Nanobody edits against a YafQ family toxin

The target was a bacterial toxin of the YafQ family, from a type II toxin-antitoxin system.

Target sequence: MFEVKYTTRFKKDYKLLKKRGCDMNKLLDVIDVLREGRELPPQYKDHPLRGDYEGHRDCHIEPDWILIYYKNENTLVLSLTRTGTHSDVF

Starting nanobody, numbered sequentially along the chain: QVQLQESGGGLVQAGGSLRLSCAASGNTLDLIVMGWYRQAPGKEREFVAAISYSGRTKYADSVKGRFTISRDNAKNTVYLQMNSLKPEDTAVYYCASYQPRYWGQGTQVTVSS

A model of the two together, with the target as the first chain:
Amino acid sequence: MFEVKYTTRFKKDYKLLKKRGCDMNKLLDVIDVLREGRELPPQYKDHPLRGDYEGHRDCHIEPDWILIYYKNENTLVLSLTRTGTHSDVF
Amino acid sequence: QVQLQESGGGLVQAGGSLRLSCAASGNTLDLIVMGWYRQAPGKEREFVAAISYSGRTKYADSVKGRFTISRDNAKNTVYLQMNSLKPEDTAVYYCASYQPRYWGQGTQVTVSS
Repeated sequence: MFEVKYTTRFKKDYKLLKKRGCDMNKLLDVIDVLREGRELPPQYKDHPLRGDYEGHRDCHIEPDWILIYYKNENTLVLSLTRTGTHSDVF
Repeated sequence: QVQLQESGGGLVQAGGSLRLSCAASGNTLDLIVMGWYRQAPGKEREFVAAISYSGRTKYADSVKGRFTISRDNAKNTVYLQMNSLKPEDTAVYYCASYQPRYWGQGTQVTVSS
């Protein structure tokens, strides 16, 4: 089981999506899977990132809604970095 | 910040049932995993049950098959259905969140023989 950390930017992203009326339950369900160390089902298209987010992963809450996160398997820390549309995040 | 308020405690005879409720308020990111602990007089606080936001549950061995934890995410409320109660279940029951840890004030459950 991973200890979850939220970056300051993630907290702002979360508030923005909630204000937009997004179904935040979908995001919370994915966080629960990741926190427990379970593999995301294939529809989430979980994959590693390169460049500015080297070491991070990207998964799709919905086709146009992504979650950028980092897992440290040695410390069991799950860091939630960004969430939102591609234009929100990139 | 999270606030947790328990209710539903009381006196019940052995073999009886009781349903505890925990009303939670605060940031939903702080309420993903919720649970119940209990503390009998002269003993350390012990784990009873936990439930994740998606509904996955965990129970202490001493309560498996008798207690059921559930949650209503729309109401931010967690429940503990306690069946087949025994005198050894007598304790103050505390609602708790995990990561970060918050505690409710507790509700007394007393099971008489």

All structures and binding outcomes described here were computational predictions, and none was measured.

The first candidate carried Ser52Gly, in the nanobody's CDR2, and was predicted to improve binding. The serine had formed a hydrogen bond with Asp32, on a target helix, whereas glycine only grazed that residue and the target's Arg35. Nearby, however, the binder's Ser54 now rested against Asp32. Removing a side chain may have let the loop settle closer to the helix, a fit worth more than the lost bond. This became the working design.

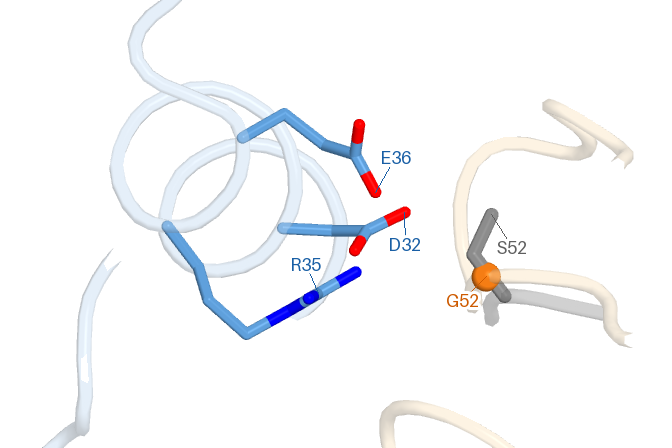
Ser52Gly beside target Asp32, Arg35 and Glu36, with the old side chain in gray, the new one in orange and target residues in blue. Throughout, dashed lines are the polar contacts of just the one model drawn; the text counts only contacts that most of the models share.

Arg56Lys, further along CDR2, left predicted binding essentially unchanged. Arginine had lain against the target's Arg38, close to a charge of its own sign, while lysine leaned on the target's Glu36 instead. Elsewhere, the binder's Gln99 lost a hydrogen bond to the backbone of target Val4. Any benefit and cost apparently balanced, and the working design kept its arginine.

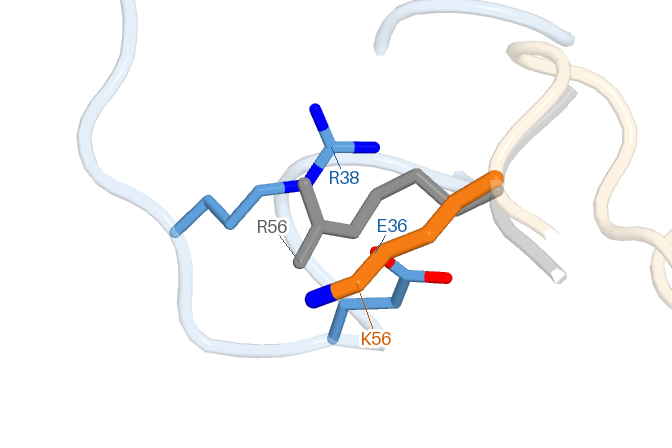
Arg56Lys with target Glu36 and Arg38.

In CDR1, Leu29Asn was expected to reduce affinity sharply. Leucine had nestled among the target's Tyr6, Phe10 and Tyr14, with its backbone hydrogen-bonded to Tyr6. With asparagine, the nanobody could not be placed reliably on the target. A polar amide was probably a poor substitute for a hydrocarbon among those aromatic rings, and leucine stayed.

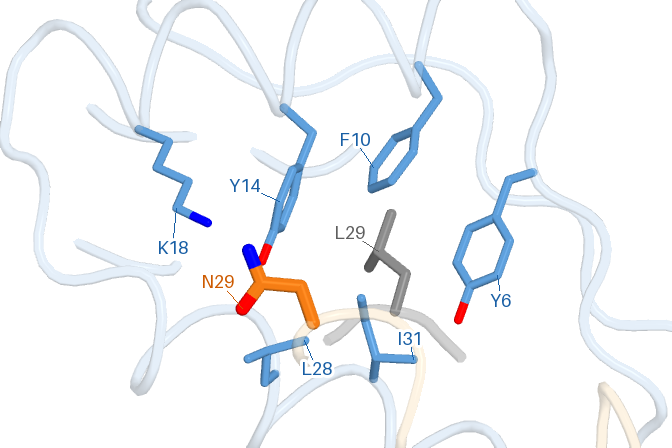
Leu29Asn, overlaid on the earlier design's pose, with target Tyr6, Phe10 and Tyr14.

The next candidate combined Asp30Tyr and Ile32Leu in CDR1 with Tyr98Met in CDR3, and was predicted to strengthen binding. Aspartate had made no consistent contact, but the new tyrosine lay against the target's Tyr6. Leucine kept isoleucine's contacts with target Leu28 and Asp32 and also reached Ile31. Position 98 went from brushing the target's Met1 to having no regular partner, and the binder's Thr28 picked up a hydrogen bond to target Tyr14. Broader nonpolar contact was a plausible reason for the gain, although no single edit could be credited. All three entered the working design.

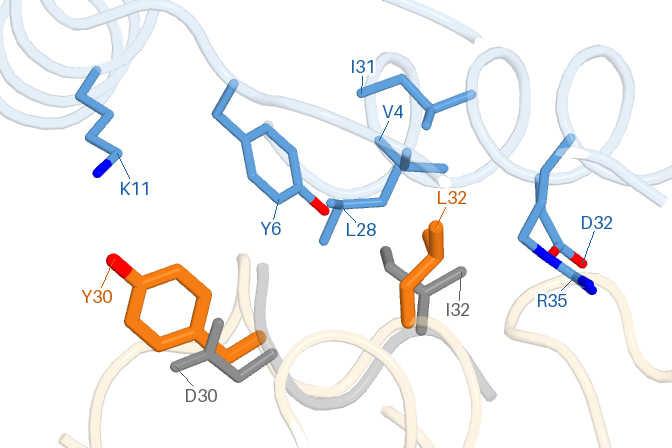
Ile32Leu and Asp30Tyr with target residues including Tyr6, Leu28, Ile31 and Asp32.

Tyr53Lys, in CDR2, was predicted to impair binding severely. The tyrosine had stretched along the target helix over Asn25, Leu28, Asp29 and Asp32, hydrogen-bonding to Asn25 and, through its backbone, to Asp32. The lysine variant had no trustworthy bound arrangement. Two nearby aspartates might have seemed inviting for a positive charge, but burying that charge beside the target's Leu28 may have been costly. The edit was dropped.

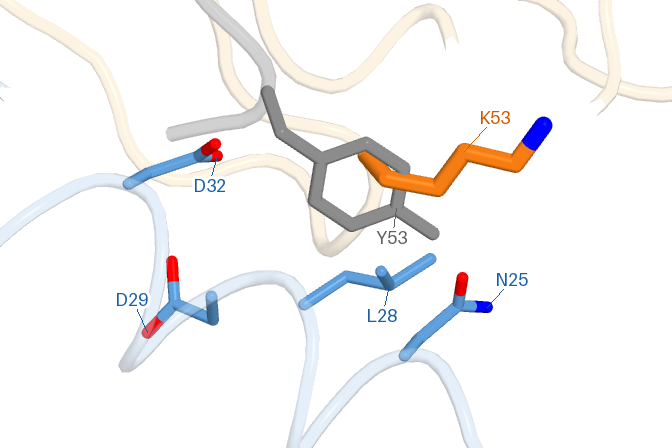
Tyr53Lys with target Asn25, Leu28, Asp29 and Asp32.

Together, Tyr30His, Gly52Ser and Gln99Pro were expected to reduce affinity. Histidine gave up the tyrosine's contact with target Tyr6, and proline lost the hydrogen bond that glutamine had made to the backbone of target Phe2. The restored serine bonded to the target's Asp32 and Glu36, yet the binder's Leu32 slipped away from target Ile31 and Asp32. The new hydrogen bonds apparently did not make up for the losses, though the blame could not be divided among the edits. None was kept.

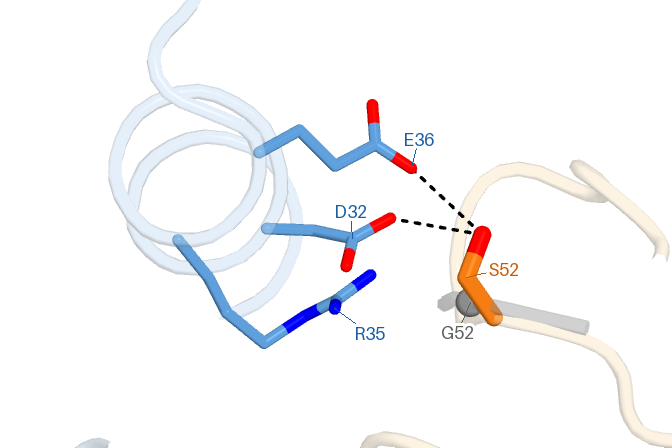
Gly52Ser with target Asp32, Arg35 and Glu36.

With Thr28Tyr, in CDR1, binding was predicted to weaken greatly. Threonine had offered a hydrogen bond to the target's Tyr14, and the variant yielded no dependable model of the complex. Tyrosine also carries a hydroxyl, but at the end of a long, rigid ring, which probably could not reproduce that short-range bond. Threonine remained.

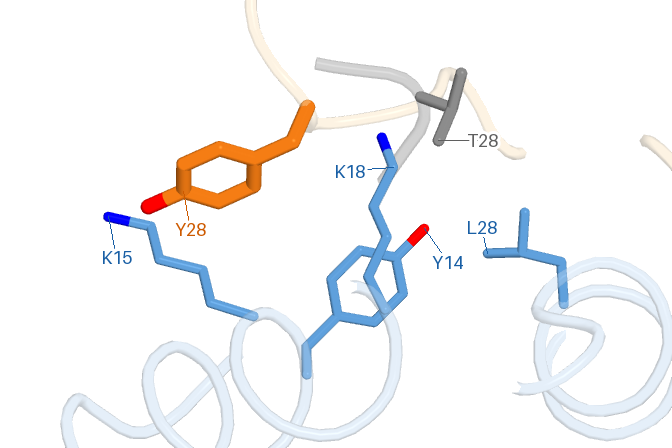
Thr28Tyr, overlaid on the earlier design's pose, with target Tyr14, Lys15 and Lys18.

Another candidate brought together Leu29Tyr, Tyr53Met and Arg56Tyr, and was predicted to impair binding. Tyrosine at 29 still met the target's Tyr6 and Tyr14, but touched Lys11 in place of Phe10. Methionine at 53 held on to target Leu28 and Asp32 while losing Asn25 and Asp29. Arginine at 56, which in the working design formed a salt bridge with target Glu36, gave way to a ring that simply lay against Glu36 and Met1. Any of these changes could have contributed, and the working design stood.

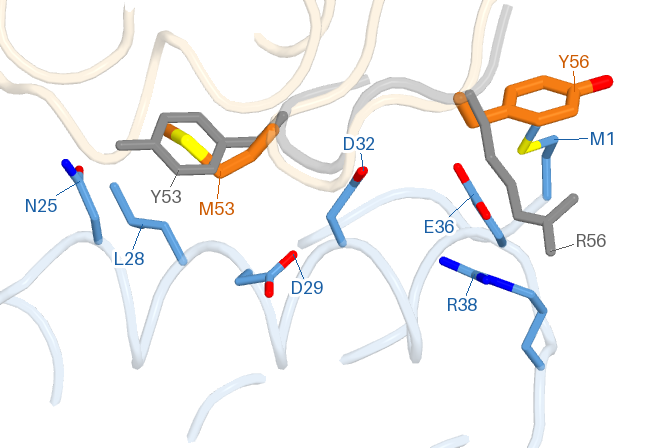
Tyr53Met and Arg56Tyr with target residues including Met1, Leu28, Asp32 and Glu36.

Ser54Thr, in CDR2, was expected to enhance affinity. Serine had held the target's Asp32 through both backbone and side-chain hydrogen bonds. Threonine preserved that arrangement and added a hydrogen bond to target Arg38. Its extra methyl group may also have filled space against the helix or steadied the hydroxyl, without sacrificing the chemistry that suited an aspartate. The edit was carried forward.

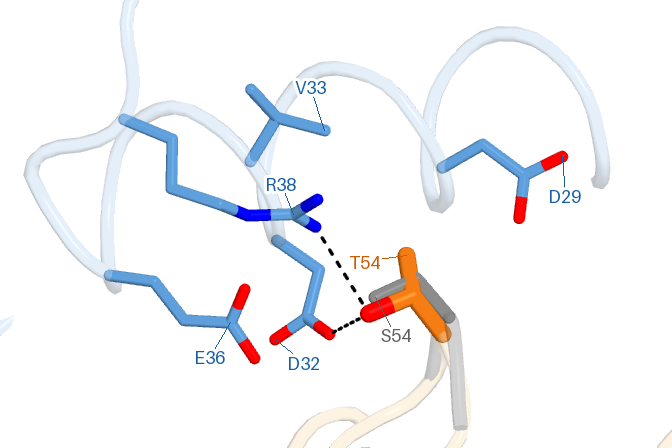
Ser54Thr with target Asp29, Asp32 and Arg38.

Binding was predicted to weaken with Arg56Leu. Leucine still touched the target's Glu36, but could not form arginine's salt bridge and no longer reached target Arg38. Escaping the like charge of Arg38 was evidently not enough to compensate. Since lysine had been tolerated here, the result suggested that a long, positive side chain was useful beside Glu36. Arginine was retained.

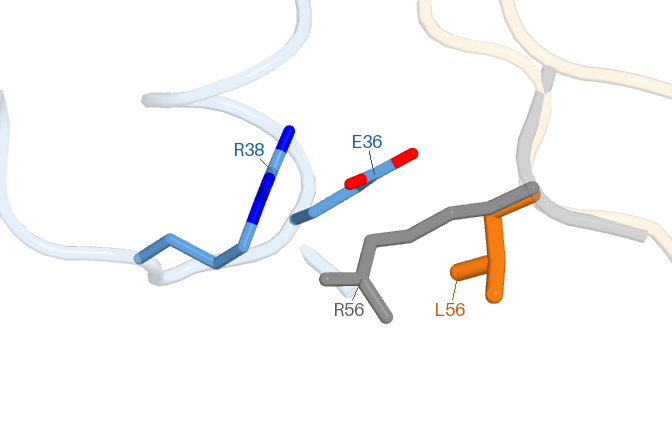
Arg56Leu with target Glu36 and Arg38.

Gly52Arg was expected to reduce affinity drastically. Glycine had sat just within reach of the target's Asp32 and Arg35, and with arginine no credible bound position emerged. Although acidic partners lay nearby, there was probably too little room for so large a residue, which fitted the earlier preference for glycine over serine. The working design was unchanged.

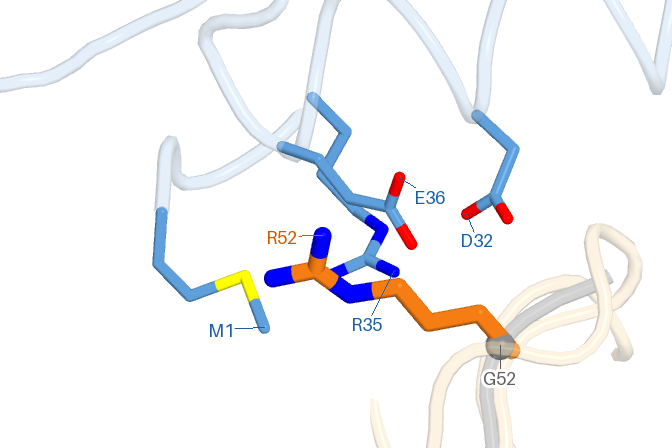
Gly52Arg, overlaid on the earlier design's pose, with target Asp32, Arg35 and Glu36.

For Leu29Phe, the prediction was that binding would be badly impaired. Leucine's contacts with target Tyr6, Phe10 and Tyr14 gave way to a complex too uncertain to interpret. Hydrophobicity alone was therefore not enough, and the site seemed to prefer leucine's branched shape. Simple crowding was an incomplete explanation, because tyrosine had been accommodated here in a candidate with other edits. Leucine stayed again.

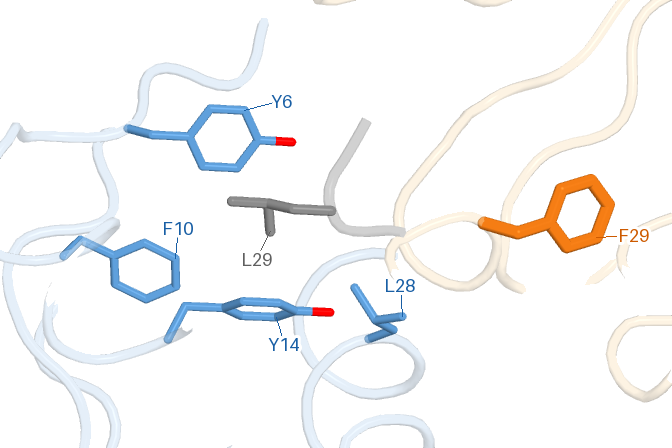
Leu29Phe, overlaid on the earlier design's pose, with target Tyr6, Phe10 and Tyr14.

Tyr53Asn was predicted to improve binding. Asparagine let go of the target's Asn25 but kept the contacts with Leu28 and Asp32, including the backbone hydrogen bond, and formed a new hydrogen bond to target Asp29. A compact, neutral donor may have suited this acidic stretch better than a large ring. The binder's Thr54 lost its bond to target Arg38, so that bond was apparently dispensable. Asparagine joined the working design.

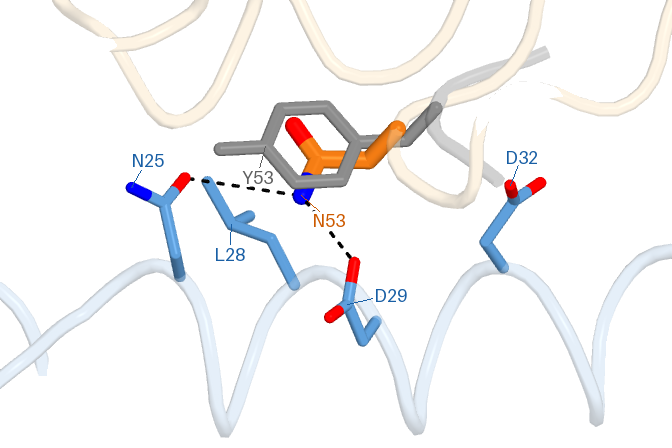
Tyr53Asn with target Asn25, Leu28, Asp29 and Asp32.

Back in CDR1, Leu32Met was predicted to weaken binding substantially. Leucine had fitted against the target's Leu28, Ile31 and Asp32, whereas the methionine variant could not be positioned with any certainty. The contacts did not explain so large an effect from so mild an edit, although an unbranched, flexible chain may have filled the site less well. It was not adopted.

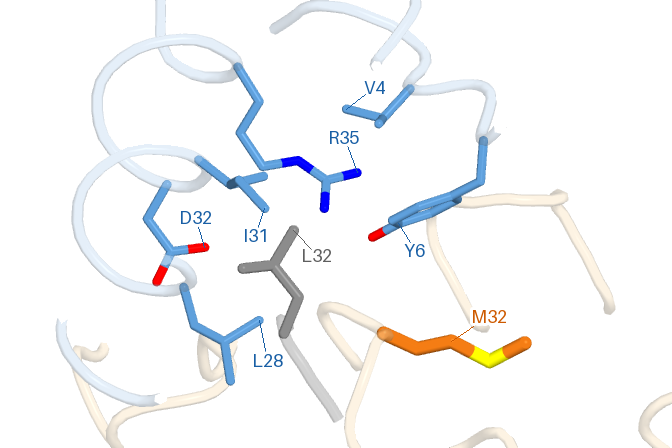
Leu32Met with target residues including Leu28, Ile31 and Asp32.

A candidate with Tyr30Arg, Asn53Trp and Thr54Ser was expected to reduce affinity by a wide margin. Arginine found no lasting partner where tyrosine had met the target's Tyr6. Tryptophan covered target Leu28, Asp29 and Asp32 but lacked the hydrogen bond to Asp29, and serine kept the bonds to Asp32 while losing touch with Asp29. CDR1 loosened too, as the binder's Thr28, Leu29 and Leu32 lost their links to target Tyr14, Phe10 and Asp32, respectively. The disturbance spanned both loops and could not be pinned on one edit. All three were discarded.

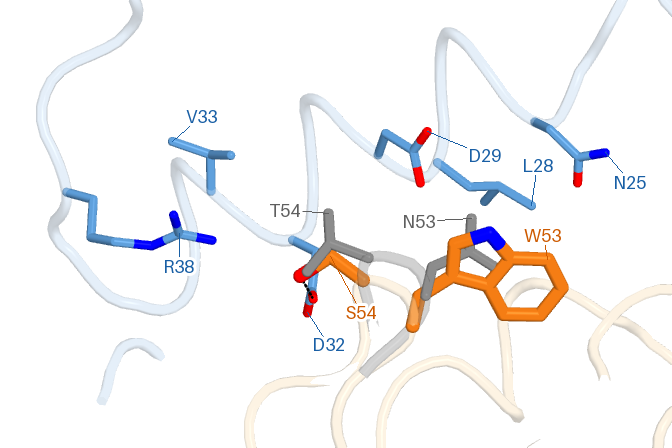
Asn53Trp and Thr54Ser with target residues including Leu28, Asp29 and Asp32.

Leu32Tyr was predicted to impair binding heavily. In place of leucine's fit against target Leu28, Ile31 and Asp32, there was no convincing bound structure. Isoleucine and leucine had both been accommodated here, while methionine and tyrosine had not, which suggested a need for a compact, branched hydrocarbon. The working design kept leucine.

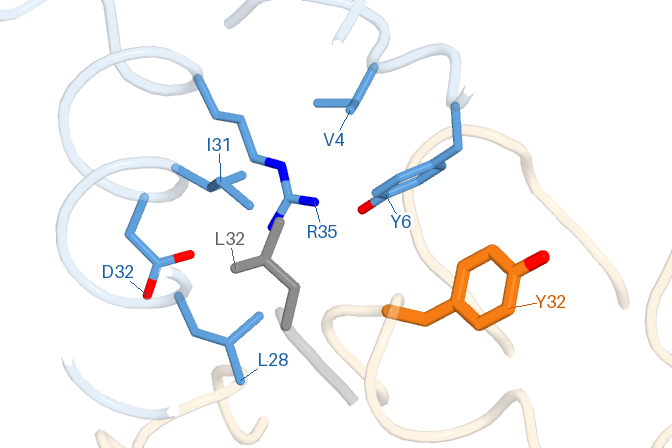
Leu32Tyr, overlaid on the earlier design's pose, with target Leu28, Ile31 and Asp32.

Asn53Ser was expected to reduce affinity. Serine retained hydrogen bonds to the target's Asp29 and Asp32 and even added one to the backbone of target Leu28, but it no longer lay snugly against Asp32. It may have been too small to cover the surface that asparagine had covered, a reminder that extra hydrogen bonds need not make a better interface. Asparagine stayed.

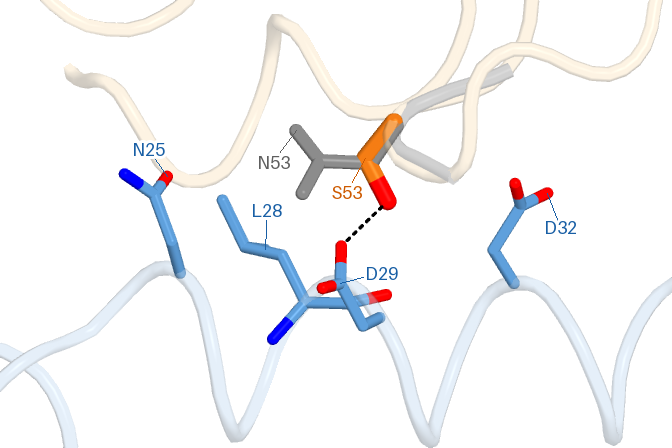
Asn53Ser with target Leu28, Asp29 and Asp32.

The best design overall was thus the one reached with Tyr53Asn, which also carried Asp30Tyr, Ile32Leu, Ser52Gly, Ser54Thr and Tyr98Met. It was predicted to bind far more strongly than the starting nanobody, with moderate confidence in the modelled interface.

Its sequence was: QVQLQESGGGLVQAGGSLRLSCAASGNTLYLLVMGWYRQAPGKEREFVAAIGNTGRTKYADSVKGRFTISRDNAKNTVYLQMNSLKPEDTAVYYCASMQPRYWGQGTQVTVSS

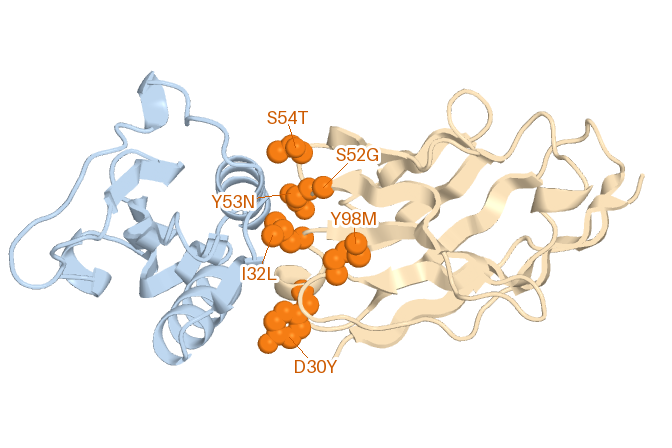
The whole final complex, with the target in pale blue, the binder in pale orange and side chains that differ from the start as orange spheres.

For CDR1, the predictions favored a close fit to the target's aromatic and aliphatic surface. That meant a small hydrogen-bonding threonine at 28, facing target Tyr14 and Lys18, leucine at 29 among target Tyr6, Phe10 and Tyr14, and a branched hydrocarbon at 32 against target Leu28 and Ile31. Tyrosine at 30, beside target Tyr6, belonged to the favored combination but was never tested alone. The binder's Val33 against target Arg35, and Gln99 along the strand bearing target Val4 and Tyr6, completed this part of the interface, though their individual value was not established.

For CDR2, the predictions favored compact, neutral residues over the target's acidic helix: glycine at 52 to leave room, and asparagine at 53 and threonine at 54 to cover and hydrogen-bond the patch formed by target Asp29 and Asp32. At 56 they favored arginine or lysine beside target Glu36. They argued against bulk at 28 or 52, asparagine or phenylalanine at 29, methionine or tyrosine at 32, lysine or serine at 53, and trading the charge at 56 for leucine. Near this acidic surface, a positive charge was tolerated only where it appeared to fit.